This site asks an antibody to cover exposed hydrophobic side chains while satisfying the charged groups around them, many of them arginines. The target is a three-helix bundle dimerization domain-containing protein from Actinomycetospora, possibly represented here by a single domain.

Target sequence: MGGFSQQSANALHDVAERLVSRYGAHDDGRAAQIRRTVDAEAERFQDASVHAFVPILVERAVRGRLETGPRPDEVA

Starting antibody Fv: VH: QVQLVESGPEMRKPGESLKISCKTSGYNFKHNSIAWVRQLPGKGLQWMGIISPLLGLTRYHPSVQGHVTMSTDSSLTTAYLQWSSLKASDTGIYYCARDSDYPDMDIVFDSWGQGTLVTVSS VL: DIQLTQSPDSLAVSLGERATINCKSSQSLFYSYDKKNYLAWYQHKSGQPPKLLFFWASTRESGVSDRFSGSGSGTDFTLTIDNLQAEDVALYYCQHSYYGSINFGQGTKLEIK

Modelled complex:
């Protein structure tokens, strides 16, 4: 999470753990995938210009991927 | 179709409490955040805050932080805006609005409620 | 804290003519990562909820007439309405969600001359 404040990094960790609680299904492999997906989505916001809404936007993006699969531009 | 239906007009005196509602339909409630936007007399639109119903994440505009509370009930697909102690300066129209999930990395409001008129006077 | 200033505050335009509404931000709304300008436009008719017209400055929302166009970048943005119709009488607002806040411009009232 380079470029984020400690407060923003804590908030993103909390988002990841809450999404693991909701979607992890008691599966360590699924939980790890969710955490990686949170990190990947958060990386798109490393420019400081949008920091305050990053947790909400990351939640939105990760929830979408968990329910609908990878975005079309990510399929090889 | 996506619909946001707000509760009806409210009349209150200063110091009274109030909870208004925004019932949603036509989409999965957990998929989108709900914002509250007000229009005070003679003023334009003012964002008040946004709440994520999936995780309960919130962000308030500083001018209303501590004065209002946003909440949701996913079983009723409803968002709420609540005051514990109204002021005369709270008189205005209160809209709920759905954050679109389409514009990647942006917050824009693609669906709005009809507005709730709140009148606070002695 | 980014302020949006619209001009004019009100304008009157004859039916069939072009209306132009400007929005200026106190800081750039351009995000270099995705090369988008994070500005939206709304129409607010009396007695109705606001309606989204454009996002990313120039991307038209579904169901919005092609008489409307959005343009601009950085700090200067324009909403243009060609062939003005009576149904276009409304308040128009620009909006951003940049730098940790959501702000609307003060609004522009459009009337038929």
């Amino acid at each position: 999470m380079g470029g984020f404040s400690q407060q923003s990094a804590n908030a993103l960790h909390d988002v990841a753990e809450r999404l693991v609680s909701r979607y992890g299904a008691h599966d360590d492999g699924r939980a790890a995938q969710i955490r990686r997906t949170v990190d990947a989505e958060a990386e798109r916001f490393q420019d400081a210009s949008v920091h305050a809404f990053v947790p909400i936007l990351v939640e939105r993006a990760v929830r979408g991927r968990l329910e609908t699969g990878p975005r079309p531009d990510e399929v090889a | 179709q996506v619909q946001l239906v707000e509760s009806g007009p409210e009349m209150r005196k200063p110091g009274e409490s109030l909870k208004i509602s925004c019932k949603t339909s036509g989409y999965n409630f957990k998929h989108n955040s709900i914002a509250w936007v007000r229009q005070l007399p003679g003023k334009g639109l003012q964002w008040m805050g946004i709440i994520s119903p999936l995780l309960g994440l919130t962000r308030y505009h500083p001018s209303v932080q501590g004065h209002v509370t946003m909440s949701t009930d996913s079983s009723l697909t409803t968002a709420y805006l609540q005051w514990s102690s109204l002021k005369a300066s709270d008189t205005g129209i209160y809209y709920c609005a759905r954050d679109s999930d389409y514009p990647d990395m942006d917050i824009v409001f693609d669906s709005w409620g009809q507005g709730t008129l709140v009148t606070v006077s002695s | 804290d980014i302020q949006l200033t619209q001009s004019p505050d009100s304008l009157a335009v004859s039916l069939g003519e072009r209306a132009t509404i400007n929005c200026k931000s106190s800081q750039s709304l351009f995000y270099s990562y995705d090369k988008k300008n994070y500005l939206a436009w709304y129409q607010h008719k009396s007695g109705q909820p606001p309606k989204l017209l454009f996002f990313w400055a120039s991307t038209r929302e579904s169901g919005v007439s092609d008489r409307f166009s959005g343009s601009g970048s950085g700090t200067d943005f324009t909403l243009t309405i060609d062939n003005l119709q009576a149904e276009d009488v409304a308040l128009y607002y620009c909006q951003h969600s940049y730098y940790g806040s959501i702000n609307f411009g003060q609004g522009t009232k459009l009337e038929i001359k």

All structures are computed, and each change in binding reflects how a prediction model rates that variant's interface, not a measurement. Antibody residues are marked HC (heavy chain) or LC (light chain), and unmarked residues belong to the target. Numbering is sequential along each chain.

## Mutant 1

HC Leu57→Arg with LC Tyr31→Phe gives a far poorer predicted binder than the starting design, which remains the current lead. In the lead, HC Leu57 in CDR-H2 rests against Pro55, Ile56 and Glu59, while LC Tyr31 in CDR-L1 hydrogen-bonds to the Arg44 backbone and touches Asp47. The mutant cannot be placed reliably on the target. Charge on a largely nonpolar patch, loss of the tyrosine hydroxyl, or both could be responsible.

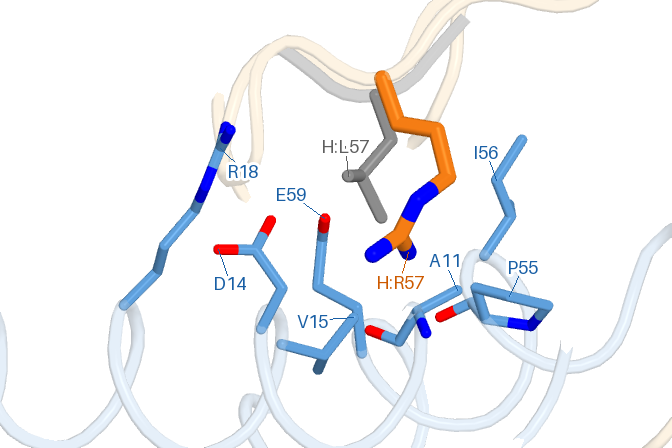
HC Leu57→Arg overlaid on the earlier pose near Pro55, Ile56 and Glu59, with the old side chain gray, the new one orange and target residues blue. These views use one predicted model apiece and draw its polar contacts as dashes; only those that persist from model to model count as bonds in the text.

## Mutant 2

HC Ser52→Lys with LC Gly100→Arg is predicted to be severely damaging. HC Ser52 in CDR-H2 hydrogen-bonds to Glu59, and LC Gly100 in CDR-L3 grazes Ala52 and Phe53. No dependable binding geometry emerges for the mutant. Long cationic side chains may fit poorly where such small residues sit, especially on an arginine-rich surface.

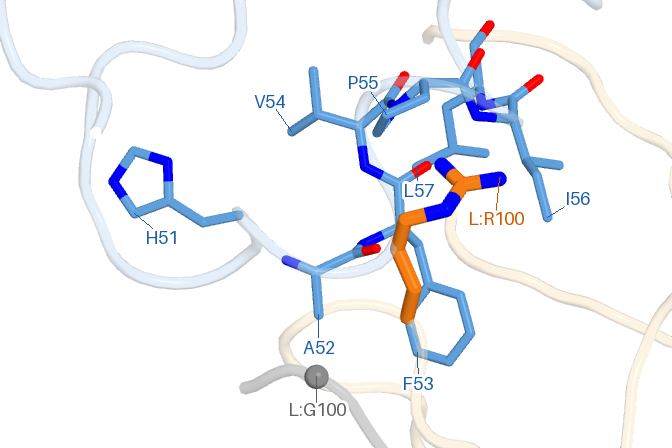
LC Gly100→Arg superimposed on the earlier pose beside His51, Ala52 and Phe53.

## Mutant 3

Combining HC His31→Gln and HC Leu55→Val is expected to reduce affinity sharply. HC His31 in CDR-H1 hydrogen-bonds with Arg63 and Glu67. HC Leu55 in CDR-H2 nestles among Val15, Arg18, Leu19 and Glu59. Shorter, β-branched valine may not reach across that surface, but the modelled complex is too uncertain to show what either mutation does.

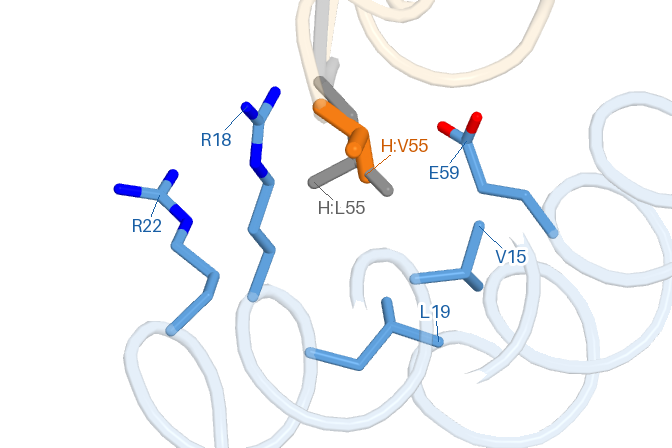
HC Leu55→Val with Val15, Arg18, Leu19, Arg22 and Glu59.

## Mutant 4

LC Ser97→Met is predicted to be tolerated, with essentially no change, and is not carried forward. In CDR-L3, the serine only brushes Phe53, whereas methionine lies against both Val50 and Phe53. The contacts do not explain why this extra nonpolar packing brings no benefit.

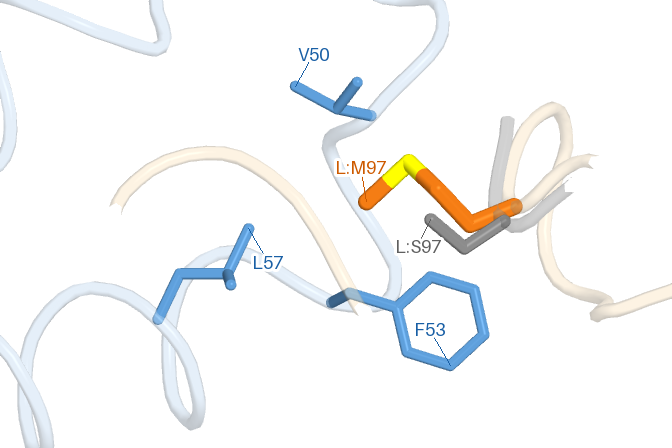
LC Ser97→Met near Val50, Phe53 and Leu57.

## Mutant 5

LC Tyr99→Gly is a predicted gain, and this mutant becomes the current lead. The CDR-L3 tyrosine has no consistent contact with the target, but glycine forms main-chain hydrogen bonds with the backbone of Val50 and Ala52. Removing the side chain probably gives CDR-L3 the room or flexibility to pair with this target loop.

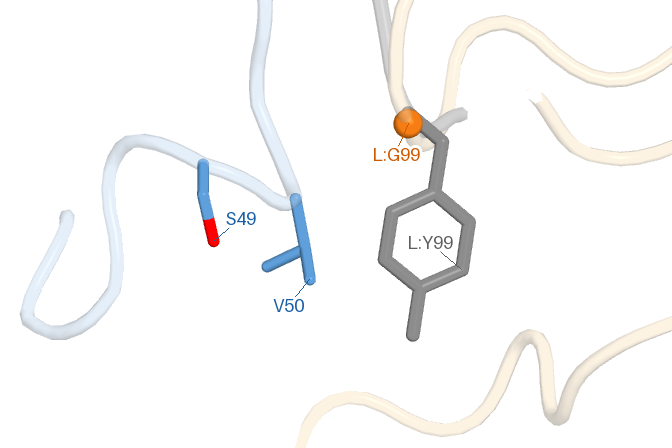
LC Tyr99→Gly beside Ser49 and Val50.

## Mutant 6

HC His31→Tyr with HC Asp101→Gly is strongly disfavored by the calculation. In the current lead, HC His31 leans on Arg63 and hydrogen-bonds to Glu67, while HC Asp101 in CDR-H3 lies against Arg60. The mutant's placement is uncertain. Tyrosine may be too long to reproduce the histidine's bond, and glycine removes a negative charge near Arg60 and may loosen the loop.

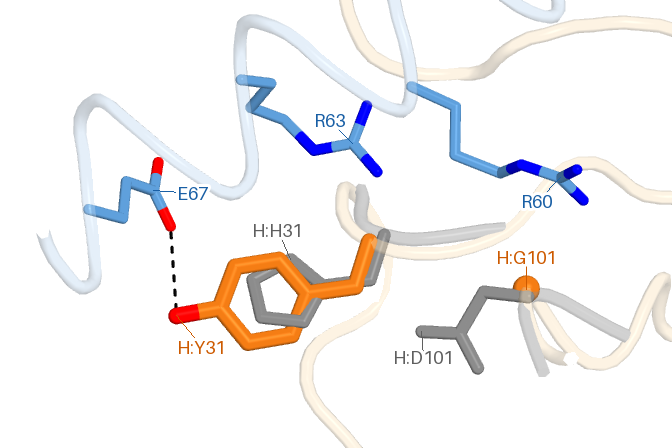
HC His31→Tyr and HC Asp101→Gly with Arg60, Arg63 and Glu67.

## Mutant 7

Pairing HC Asp99→Ser with LC Gly100→Arg brings a large predicted loss. Serine cannot replace the salt bridge from HC Asp99 in CDR-H3 to Arg60, and arginine adds bulk and charge where LC Gly100 just reaches Ala52. As in mutant 2, which shares this arginine, no reliable complex results. Neither mutant isolates its effect.

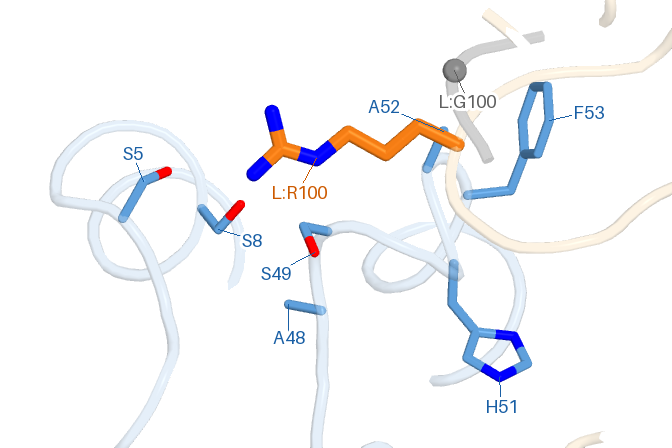
LC Gly100→Arg overlaid on the earlier pose near Ser49, His51, Ala52 and Phe53.

## Mutant 8

HC Arg59→Ile makes a much poorer predicted binder. The CDR-H2 arginine hydrogen-bonds to the Ala52 backbone and rests on Phe53. Isoleucine touches both but cannot supply that bond. Nearby contacts also rearrange: some new ones form, but HC Ser52 loses its bond to Glu59, and HC Leu54 lets go of Arg22 and Arg63. The cost may therefore be spread along the loop.

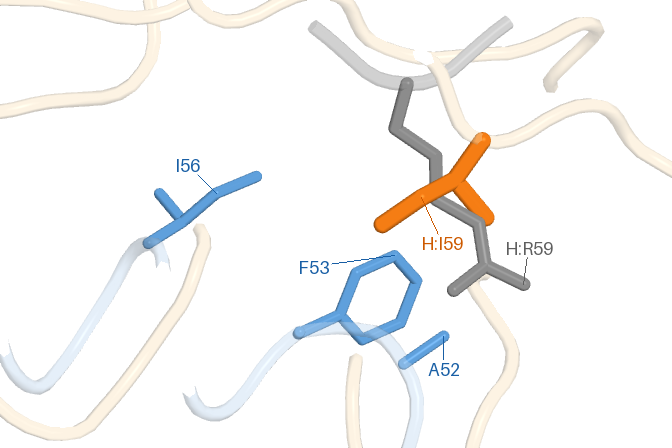
HC Arg59→Ile next to Ala52, Phe53 and Ile56.

## Mutant 9

LC Gly99→His is expected to reduce affinity greatly. The backbone bonds to Val50 and Ala52 disappear, and histidine only skims Ser49 and Val50. LC Tyr31 and LC Tyr38 also lose contact with His51, and HC Asp104 loses its salt bridge to Arg71. A ring here seems to prevent the two loops from pairing closely.

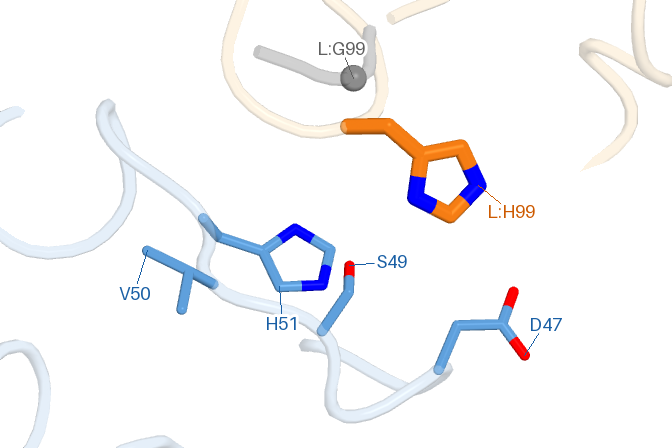
LC Gly99→His with Asp47, Ser49, Val50 and His51.

## Mutant 10

HC Asp106→Ala together with LC Gly99→Phe is predicted to be highly damaging. In CDR-H3, HC Ala106 keeps the backbone hydrogen bond to Arg60, though a negative charge is gone. LC Phe99 trades the bonds to Val50 and Ala52 for contact with Ser49, and light-chain packing around His51 is again lost. The resemblance to mutant 9 points to the phenylalanine without clearing the alanine.

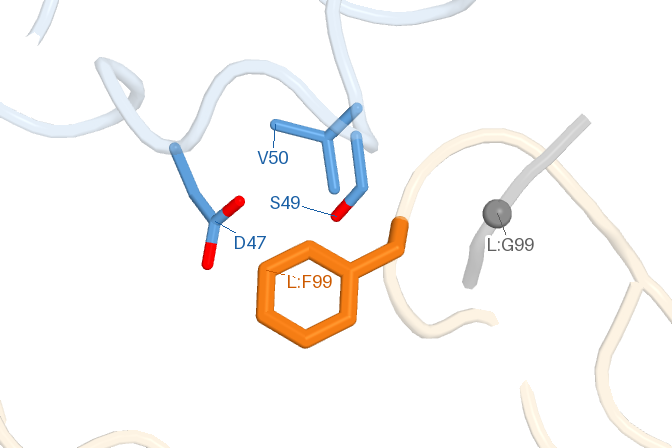
LC Gly99→Phe near Asp47, Ser49 and Val50.

## Mutant 11

HC Leu55→Phe with LC Tyr98→Trp is expected to enhance affinity, and both mutations enter the current lead. HC Phe55 gives up Val15 but retains Arg18, Leu19, Arg22 and Glu59. In CDR-L3, LC Trp98 covers Ala48 and His51 where tyrosine covers Val50 and His51. LC Tyr31 gains packing with Asp47 and Ala48, while HC Leu54 and HC Leu57 shed some contacts. The larger aromatic surfaces may fit these patches better, but their contributions cannot be separated.

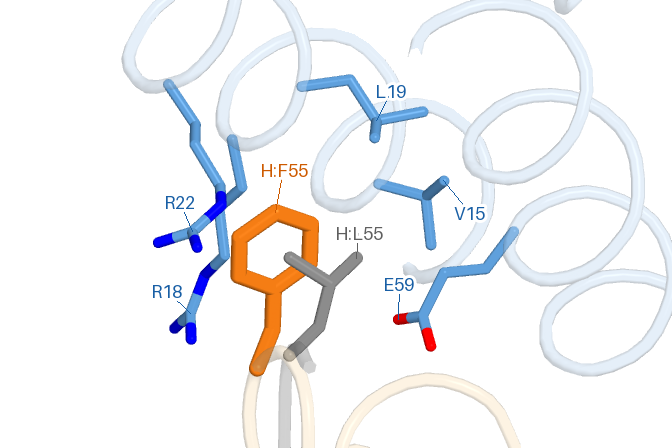
HC Leu55→Phe among Val15, Arg18, Leu19, Arg22 and Glu59.

## Mutant 12

HC Phe55→Leu with HC Ser100→Gly is a predicted loss. Leucine recovers Val15, and glycine preserves the CDR-H3 backbone bond to Arg60. Other contacts return, but HC Arg59 loses its bond to Ala52. The result fits a preference for HC Phe55, although a more flexible CDR-H3 could also account for it.

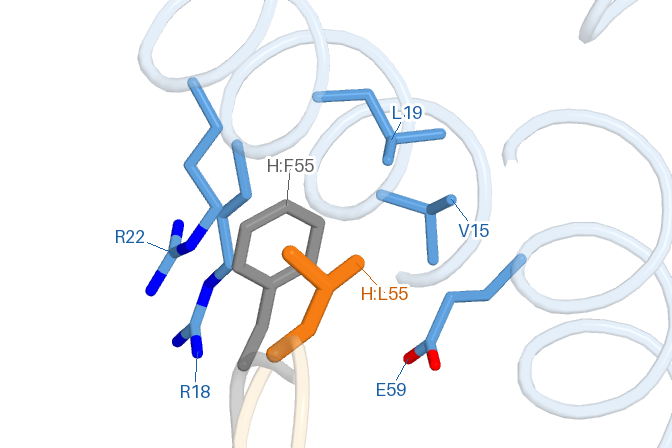
HC Phe55→Leu facing Val15, Arg18, Leu19, Arg22 and Glu59.

## Mutant 13

HC Arg59→Ile with LC Gly100→Leu is favored by the calculation, and the pair is carried into the current lead. HC Ile59 forfeits the Ala52 bond but sits against Phe53 and Ile56, and HC Ile50 now reaches Ile56 too. LC Leu100 settles against Val50, which glycine scarcely meets.

Alone, the same isoleucine is a large predicted loss in mutant 8. The leucine may complete a hydrophobic surface that compensates for the missing bond, but the background has also gained HC Phe55 and LC Trp98.

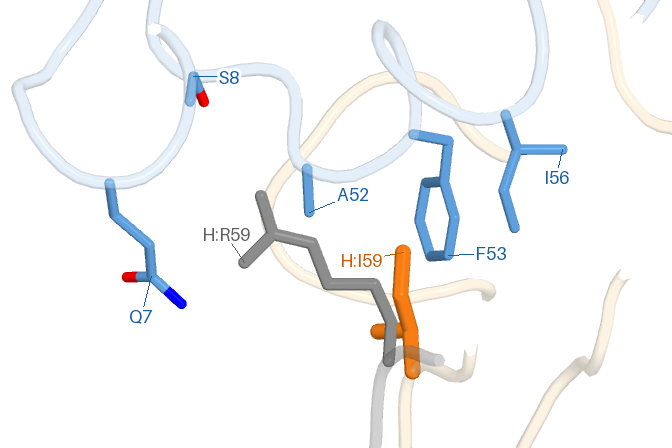
HC Arg59→Ile with Gln7, Ser8, Ala52, Phe53 and Ile56.

## Mutant 14

With HC Ser52→Tyr and HC Asp99→Gln, the antibody is a far poorer predicted binder. In the current lead, these positions supply the hydrogen bond to Glu59 and the salt bridge to Arg60, respectively. The mutant has no trustworthy bound arrangement. Tyrosine may crowd the helix, and neutral glutamine cannot balance the arginine's charge.

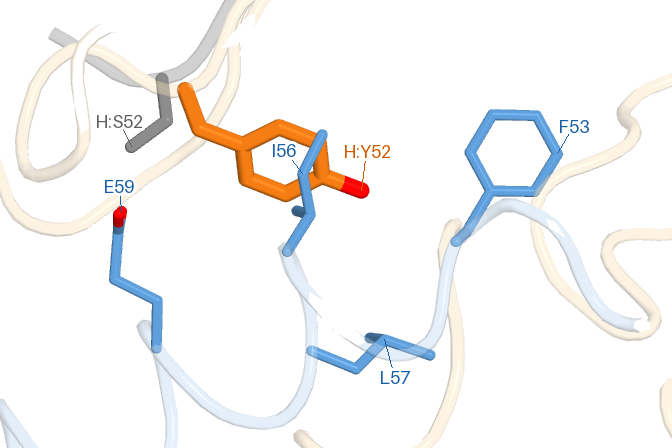
HC Ser52→Tyr superimposed on the earlier pose beside Phe53, Ile56, Leu57 and Glu59.

## Mutant 15

HC Ser100→Phe with LC Tyr31→Phe is heavily disfavored by the calculation. HC Phe100 retains the backbone bond to Arg60. LC Phe31 still touches Asp47 and Ala48, but loses the hydrogen bonds to the Arg44 and Asp47 backbone, along with packing on Arg44 and Phe45. The missing hydroxyl is a plausible cause, though added bulk in CDR-H3 may contribute.

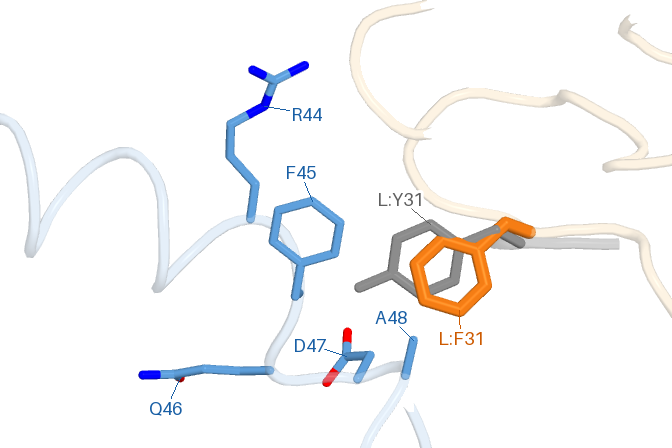
LC Tyr31→Phe alongside Arg44, Phe45, Gln46, Asp47 and Ala48.

## What the target wants

Mutant 13 is the best design overall and a far better predicted binder than the start. It carries HC Leu55→Phe, HC Arg59→Ile, LC Tyr98→Trp, LC Tyr99→Gly and LC Gly100→Leu.

Final sequence: VH: QVQLVESGPEMRKPGESLKISCKTSGYNFKHNSIAWVRQLPGKGLQWMGIISPLFGLTIYHPSVQGHVTMSTDSSLTTAYLQWSSLKASDTGIYYCARDSDYPDMDIVFDSWGQGTLVTVSS VL: DIQLTQSPDSLAVSLGERATINCKSSQSLFYSYDKKNYLAWYQHKSGQPPKLLFFWASTRESGVSDRFSGSGSGTDFTLTIDNLQAEDVALYYCQHSWGLSINFGQGTKLEIK

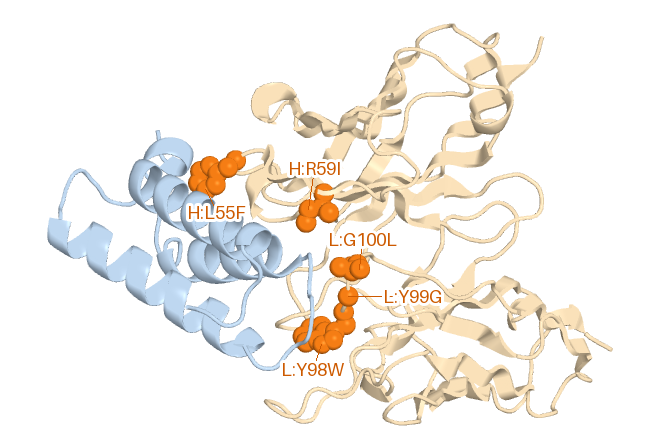
The final complex, with the target pale blue, the antibody pale orange and side chains that differ from the start as orange spheres.

The predictions favor hydrophobic cover over Phe53 and Ile56, supplied by HC Trp47, HC Ile50, HC Leu57, HC Ile59, HC Ile107 and LC Ile102, with LC Leu100 on Val50. Aromatic side chains appear to suit the flanks: HC Phe55 against Arg18, Leu19 and Arg22, and LC Trp98 against Phe45, Ala48 and His51.

The favored designs also keep specific polar partners. Acidic HC Asp99 and the CDR-H3 backbone hold Arg60, HC Asp104 pairs with Arg44, small HC Ser52 bonds to Glu59, and HC His31 meets Arg63 and Glu67. Target backbone is engaged by LC Tyr31 and by the main chain of LC Gly99, the only mutation shown to be a predicted gain on its own.

The calculations argue most clearly against ring side chains at LC position 99. Less directly, since the evidence comes from paired mutations, they disfavor arginine at HC 57 or LC 100, bulk at HC 52, a neutral residue at HC 99, replacement of HC His31 and loss of the LC Tyr31 hydroxyl. HC Ile59 is favored only in the later background that includes LC Leu100, so the predictions give no support for introducing it alone.